Side-chain choices in a nanobody against a bacterial dehydratase

The surface this nanobody covers is mostly helical, with hydrophobic side chains lying among charged ones. It belongs to a putative pterin-4-alpha-carbinolamine dehydratase from Hyphomicrobiales. All structures and outcomes here come from computer models, and none has been checked in the laboratory.

Target sequence: MFRGIFRTYGSPGKRVNLKPSPGSIESQFVKETNMSERLSREARSAAVNELSGWSEVAGREAIARTFTFRDFNEAFGFMARVALVAEKSDHHPEWRNVYRTVEVVLATHDAGGVTERDIKLAEAMNAIARQFGVI

Starting nanobody: QVQLVESGGGLVRTGGSLRLSCAASGSNVNILLAKWYRQAPGLQREWIATIYGDGEVEYASSVEGRFTGSRENEETVYLYLNNLEPEDTAVYYCEVFIANTLEFYWGQGTQVTVSS

Computed backbone of the complex, before any changes:
């Protein structure tokens, strides 16, 4: 078997380090919660209630929000910044963009549902969108 | 390098008030999101408030009306704790999301102790 073939598999980035540098939110939450663990229905509902503009997806264990910006420059700028966050955390959204609209679905496929990683990415998306006035 | 300093905790009597401060230092720091949490001994960490870069604030129902969050500037947010009760005794933590690094940070916490 060619080991080189497995070295070219498309596993981008690395998993979020369970022991990151001091001052990282992940270092604290890893000690108290498993960020990759599937949230219970109650925990997911509570977390979504704290996320402005997000809702649970009907018929699927996932959360979603649609962002509408003033123009394409802002929509793409939002996506570019989110892409950097996603790559740093090795956790990427399911999303599509049409002109000034960005539709987002978040789920953790390996966990079969929603995890704290989805919640943190949603928080980052909301914070970035607010820089463009999208509440 | 971003460093986050929480301050303003201490000992206060029931009915008293405190102002907690969360200040980020570093080159061109801009807090896009700040969240306050608290954790009492033996309990789960509890979300208290979210302060956005535009100055809007969301509160947990347990503290709404008593606690007030505000954004002083790009580097600093506050949490005003009013009408404190012994149940509010906890270590209070600030978590921030910074624009120029696109990362979350938080400090070591500040102790709030409310005596009878």
């Amino acid at each position: 078997m060619f080991r080189g073939i497995f070295r070219t598999y498309g596993s981008p980035g690395k998993r979020v380090n369970l022991k990151p540098s001091p001052g990282s939110i992940e270092s604290q939450f890893v000690k108290e919660t498993n960020m990759s663990e599937r949230l219970s229905r109650e925990a997911r509902s509570a977390a979504v209630n704290e996320l402005s503009g997000w809702s649970e997806v009907a018929g699927r264990e996932a959360i979603a929000r649609t962002f509408t910006f003033r123009d394409f420059n802002e929509a793409f700028g939002f996506m570019a910044r989110v892409a950097l966050v996603a790559e740093k955390s090795d956790h990427h959204p399911e999303w599509r963009n049409v002109y000034r609209t960005v539709e987002v679905v978040l789920a953790t496929h390996d966990a079969g549902g929603v995890t704290e990683r989805d919640i943190k990415l949603a928080e980052a998306m909301n914070a970035i969108a607010r820089q463009f006035g999208v509440i | 390098q971003v460093q986050l300093v929480e301050s303003g905790g201490g000992l206060v009597r029931t009915g008293g008030s405190l102002r907690l401060s969360c200040a980020a230092s570093g080159s061109n720091v801009n807090i896009l999101l700040a969240k306050w949490y608290r954790q009492a001994p033996g309990l789960q960490r509890e979300w208290i408030a979210t302060i956005y870069g535009d100055g809007e604030v969301e509160y947990a129902s347990s503290v709404e009306g008593r606690f007030t969050g505000s954004r002083e500037n790009e580097e600093t947010v506050y949490l005003y704790l009013n009408n404190l009760e012994p149940e509010d005794t906890a270590v209070y933590y600030c978590e921030v999301f910074i624009a120029n690094t696109l990362e979350f940070y938080w400090g070591q916490g500040t102790q709030v102790t409310v005596s009878s």

Residues are numbered sequentially along each chain, without an antibody numbering scheme. Each mutant is made from, and compared with, the baseline: the best design so far, initially the starting nanobody.

What does E103D, in the binder's CDR3, do to binding?

Prediction: The replacement is tolerated, with no clear change. Glu103 lies against the target's Lys88 and forms a salt bridge with it, whereas the shorter Asp only grazes Lys88 and Tyr9 in a shifted pose. The bridge appears dispensable here. The baseline keeps Glu103.

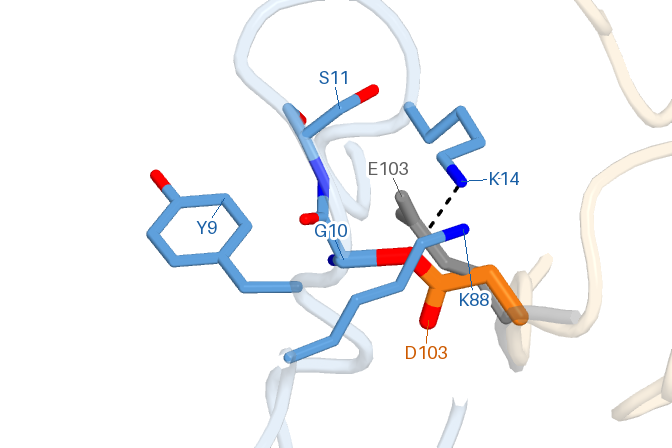
E103D near the target's Tyr9 and Lys88, with the old binder overlaid on the new pose, the old side chain gray, the new one orange and target residues blue. The close-ups each come from a single predicted structure, whose polar contacts are dashed; the text goes by what most predictions agree on, which may be fewer bonds.

How does a mutant with L33M in CDR1 and E56D in CDR2 fare?

Prediction: It is predicted to bind more tightly. Met33 rests on the target's Glu123 and Ala127, as Leu did. Glu56 hardly reaches the target's Arg130, but Asp56 forms a salt bridge with it as the binder shifts. That bridge may explain the gain, though neither replacement is tried alone. Both enter the baseline.

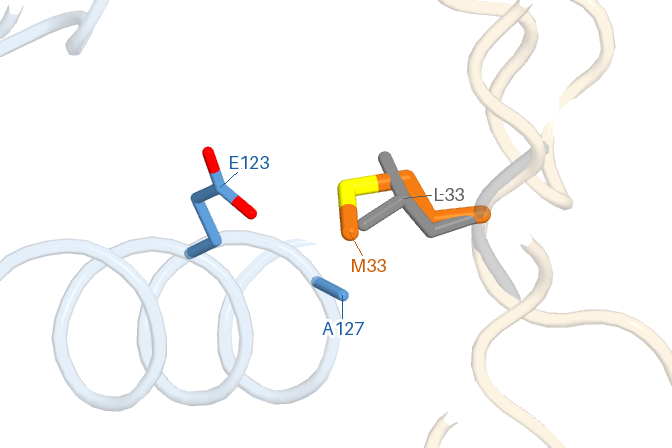
L33M beside the target's Glu123 and Ala127.

What follows from combining Y52D and D54N in CDR2?

Prediction: The pair is severely damaging. Asp52 gains a salt bridge to the target's Arg130, where Tyr only packed, but neutral Asn54 loses the bridge that Asp made. The binder's Met33 also leaves the target's Glu123 and Ala127. Moving the charge while removing the ring seems a poor exchange, and the baseline stands.

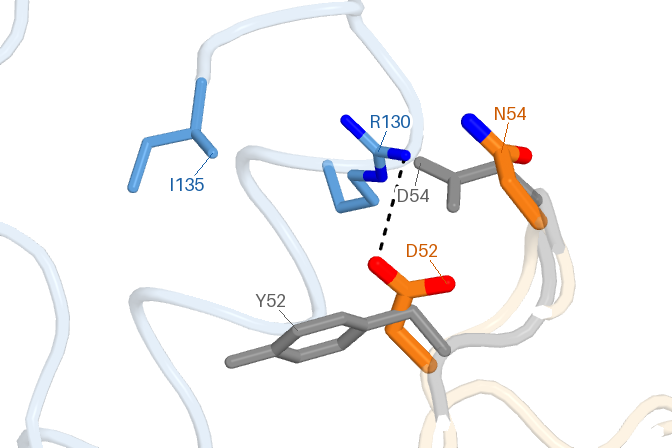
Y52D and D54N with the target's Arg130 and Ile135.

What is the effect of F97D in CDR3?

Prediction: This mutant is expected to bind far more weakly, and it has no reliable pose. Phe97 covers a hydrophobic patch formed by the target's Val85, Ala124, Ala127 and Ile128. Asp probably both leaves the patch unfilled and brings a charge that is costly to bury. Phe97 stays.

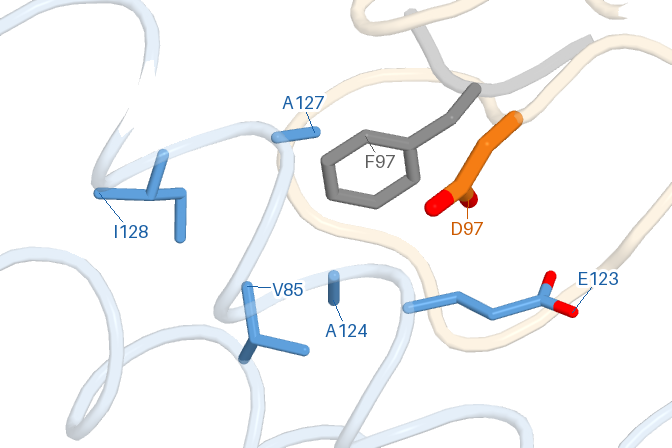
F97D with the target's Val85, Ala124, Ala127 and Ile128.

And what of A99D, in the same loop?

Prediction: The replacement is advantageous. Ala99 makes no lasting contact, while Asp99 forms a salt bridge and a backbone hydrogen bond with the target's Arg81, plus a hydrogen bond to Gln131. A short acidic side chain appears well matched to these two hydrogen-bond donors. Asp99 joins the baseline.

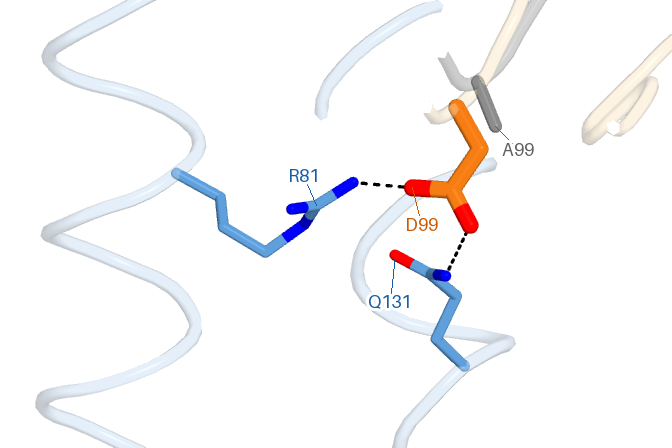
A99D with the target's Arg81 and Gln131.

How do E58L, just past CDR2's tip, and N100S in CDR3 act together?

Prediction: Tighter binding is predicted. Glu58 hydrogen-bonds to the target's Ser52, whereas Leu58 merely brushes Ser52 and Glu50. Neither Asn nor Ser at position 100 holds a contact. As the pose adjusts, the binder's Arg45 gains a salt bridge to the target's Glu116, and its Met33 leaves Ala127. Removing an acid near Glu50 might help, but the contacts give no clear explanation. Both replacements are carried forward.

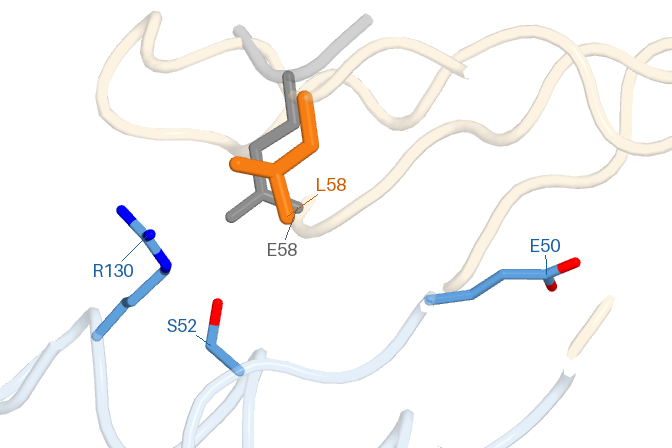
E58L with the target's Glu50, Ser52 and Arg130.

What happens with D99R in CDR3?

Prediction: The mutant is predicted to bind more weakly. Arg99 loses all of Asp's bonds to the target's Arg81 and Gln131, retaining only a slight touch on Gln131. The binder's Arg45 also parts from the target's Glu116. A positive charge presumably suits the neighborhood of Arg81 poorly, and the baseline retains Asp99.

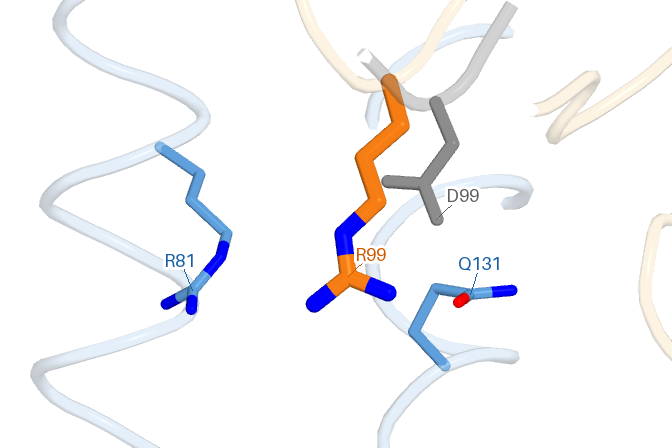
D99R with the target's Arg81 and Gln131.

How does Y52W in CDR2 compare with the baseline?

Prediction: Predicted binding is essentially unchanged. Tyr52 lies against the target's Arg130, and the larger Trp also reaches Asn126 and Ala127. However, the binder's Asp56 stops packing against Arg130, and its Arg45 loses the bridge to Glu116. The gains and losses may cancel. Tyr52 is kept.

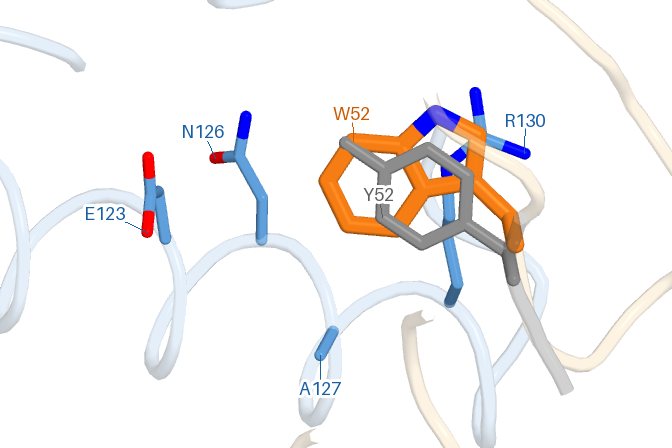
Y52W with the target's Asn126, Ala127 and Arg130.

What results from Y52E in CDR2 with E95I in CDR3?

Prediction: The combination is damaging. Glu52 adds a salt bridge to the target's Arg130, although the binder's Asp56 no longer packs there. Glu95 bridges to the target's Lys120 while sitting near the like-charged Glu123; Ile95 gives up both and lies on the target's Phe29. The lost ring, the lost bridge or both could be responsible. Neither replacement is adopted.

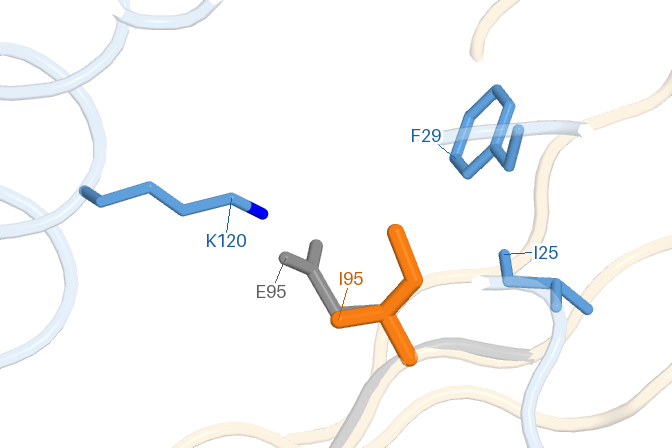
E95I with the target's Ile25, Phe29 and Lys120, the old binder overlaid on the new pose.

What do D56I in CDR2 and D99A in CDR3 do as a pair?

Prediction: Much weaker binding is predicted. Ile56 scarcely meets the target's Arg130, with which Asp formed a salt bridge, and Ala99 gives up the bonds to Arg81 and Gln131. The earlier A99D result suggests that position 99 accounts for at least part of the loss. The baseline keeps both aspartates.

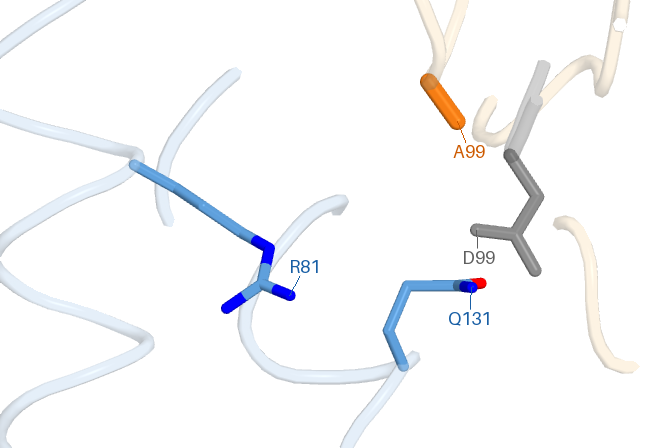
D99A with the target's Arg81 and Gln131.

What if L32E in CDR1 accompanies D99R in CDR3?

Prediction: The two are strongly damaging. Glu32 keeps Leu's contact with the target's Gln131 and adds a hydrogen bond, but Arg99 only skims Arg81 and Gln131. The binder's Phe97 also loses the target's Ala127, and its Thr101 loses a backbone hydrogen bond to Lys88. Since D99R alone costs less, Glu32 seems to add harm despite its new bond. The baseline is unchanged.

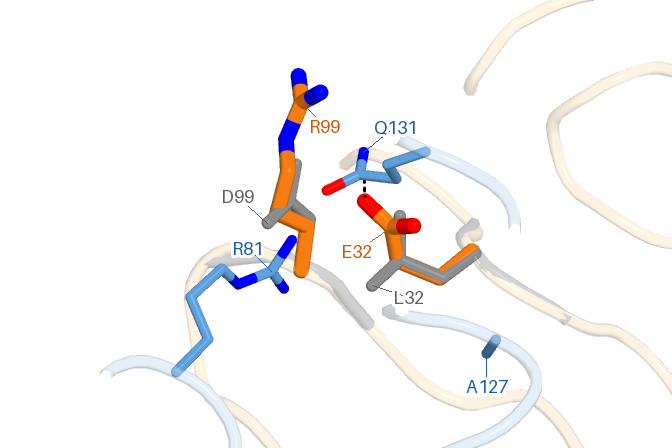
L32E and D99R with the target's Arg81, Ala127 and Gln131, the old binder overlaid on the new pose.

How does CDR2 respond to Y52W together with D54Y?

Prediction: This mutant is expected to bind more weakly. Trp52 again spreads over the target's Asn126, Ala127 and Arg130. Tyr54 exchanges Asp's salt bridge with Arg130 for a hydrogen bond to that residue's backbone and contact with Gly133. Because Y52W alone is tolerated, the loss points to D54Y, probably through the missing charge. The baseline stands.

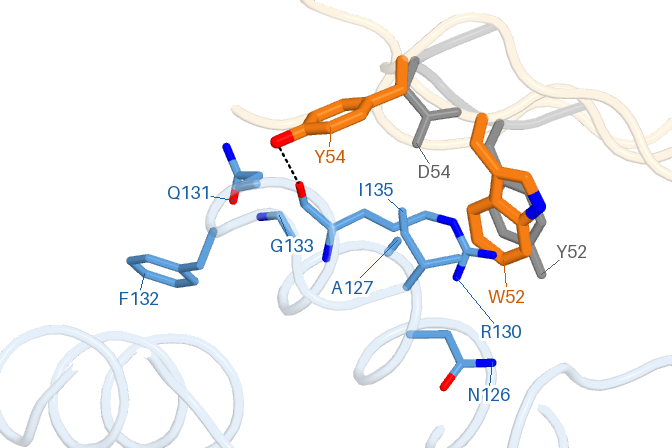
Y52W and D54Y with the target's Asn126, Ala127, Arg130 and Gly133.

What is the outcome of K35I in CDR1 with D54F in CDR2?

Prediction: Modelled binding is far weaker, and no dependable pose emerges. In the baseline, Lys35 forms a salt bridge with the target's Glu123, and Asp54 forms one with Arg130. Hydrophobic side chains can supply neither, though the share of each loss is unknown. Both replacements are dropped.

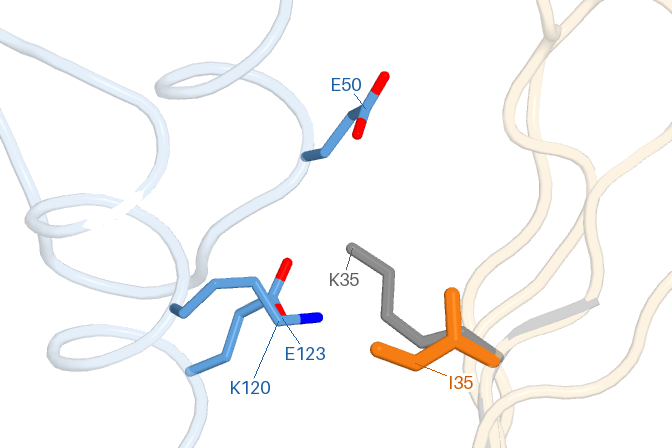
K35I with the target's Glu50, Lys120 and Glu123, the mutant overlaid on the baseline's pose.

How does the binder fare with K35D in CDR1 and E95T in CDR3?

Prediction: The pair is highly damaging. Asp35 places a negative charge beside the target's Glu123, where Lys made a salt bridge. Thr95 holds no stable contact, so the bridge to the target's Lys120 disappears too. Repulsion and two lost charge pairs plausibly combine. Lys35 and Glu95 remain.

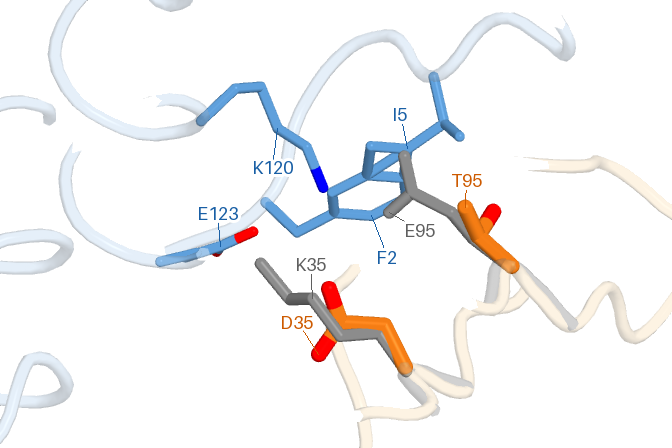
K35D and E95T with the target's Lys120 and Glu123, the old binder overlaid on the new pose.

What comes of D56W in CDR2 with E95Y in CDR3?

Prediction: The mutant is predicted to bind more weakly. Trp56 still lies against the target's Arg130 but cannot form Asp's salt bridge, and Tyr95 only grazes Lys120, Glu's former partner. Aromatic bulk apparently fails to make up for the two charge pairs. The baseline does not change.

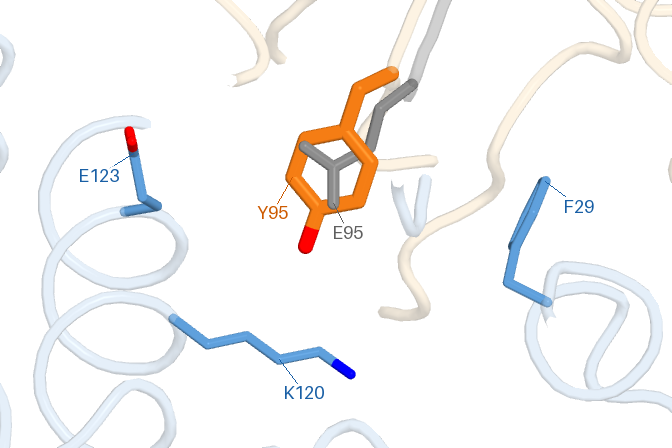
E95Y with the target's Phe29, Lys120 and Glu123.

What is the effect of L32Y in CDR1 with L102Y in CDR3?

Prediction: Far weaker binding is expected. Tyr32 extends Leu's contact with the target's Gln131 to Ala127 and Ile128. Tyr102 keeps Leu's contacts with Arg81, Leu84 and Val85, adding Ile128 and a hydrogen bond to Arg81. Yet the binder's Asp99 loses both its bonds to Arg81, so the larger rings may disturb a more valuable interaction. Both leucines stay.

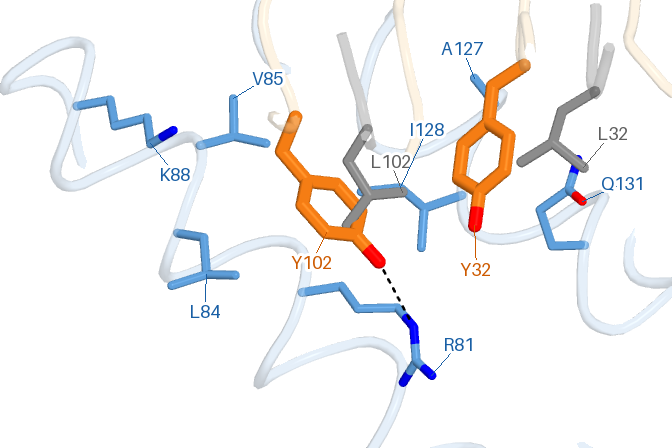
L32Y and L102Y with the target's Arg81, Leu84, Val85, Ile128 and Gln131.

What happens when K35N in CDR1 is paired with Y52D in CDR2?

Prediction: The replacements are severely damaging, and the model cannot place the binder with confidence. Neutral Asn cannot reproduce Lys35's salt bridge to the target's Glu123, and Asp lacks the ring that Tyr52 lays against Arg130. Each position also changes in other weakened mutants, but always with a partner, so neither can be singled out. The baseline is retained.

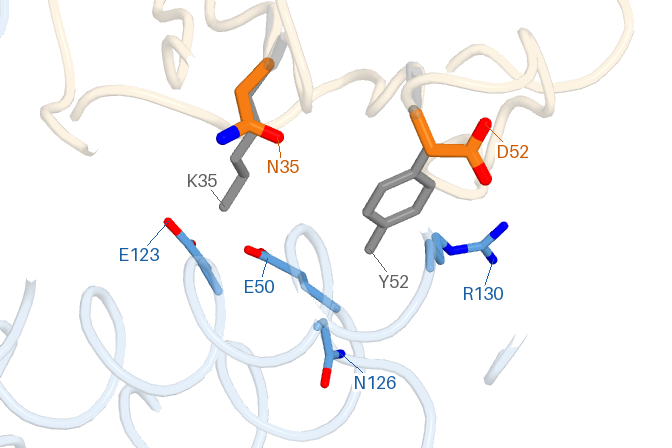
K35N and Y52D with the target's Glu123 and Arg130, the mutant overlaid on the baseline's pose.

How do L32W in CDR1 and D99N in CDR3 affect binding?

Prediction: Weaker binding is predicted. Trp32 keeps Leu's contact with the target's Gln131, hydrogen-bonds to it and reaches Ile128. Asn99, although similar to Asp in shape, holds none of its contacts, and the binder's Leu102 leaves the target's Arg81. This suggests that the charge at position 99 matters, though Trp32 may contribute. Neither replacement is kept.

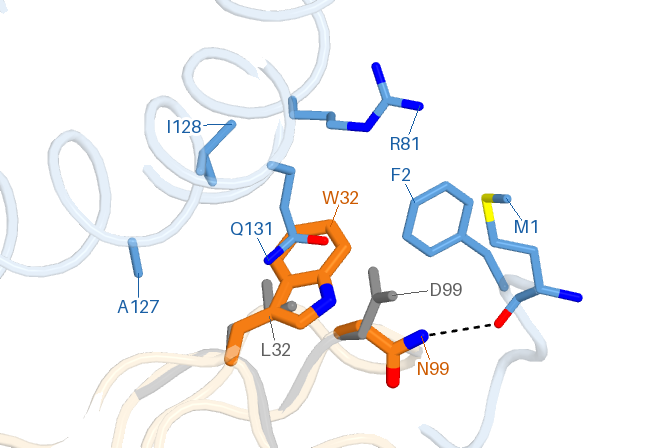
L32W and D99N with the target's Arg81, Ile128 and Gln131, the old binder overlaid on the new pose.

The best design overall carries L33M, E56D, E58L, A99D and N100S. It is predicted to bind far more tightly than the starting nanobody, with a confidently modelled interface.

Final nanobody: QVQLVESGGGLVRTGGSLRLSCAASGSNVNILMAKWYRQAPGLQREWIATIYGDGDVLYASSVEGRFTGSRENEETVYLYLNNLEPEDTAVYYCEVFIDSTLEFYWGQGTQVTVSS

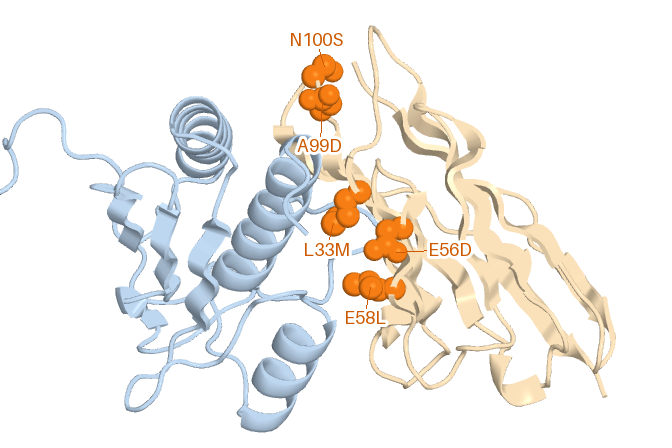
The final complex, with the target pale blue, the binder pale orange and the side chains that differ from the start as orange spheres.

The predictions favor a hydrophobic center bordered by complementary charges. The binder's Phe97 covers the target's Val85, Ala124, Ala127 and Ile128, flanked by Leu102 and Phe104. Around it, the clearest preferences are for Asp99 facing the target's Arg81 and Gln131, and for Asp54 facing Arg130. Paired replacements also support Asp56 at Arg130, Lys35 at Glu123 and Glu95 at Lys120. Position 52 accepts either Tyr or Trp, and position 103 either Glu or Asp.

The predictions disfavor an acid at position 97, loss of the acid at 99, and mutants that remove the border's charge pairs at 35, 54, 56 or 95. Mutants with an acid at 52, or a larger ring at 32 or 102, also fare poorly, although always alongside another replacement. On this surface, the models favor added contacts only when the central packing and the main salt bridges stay in place.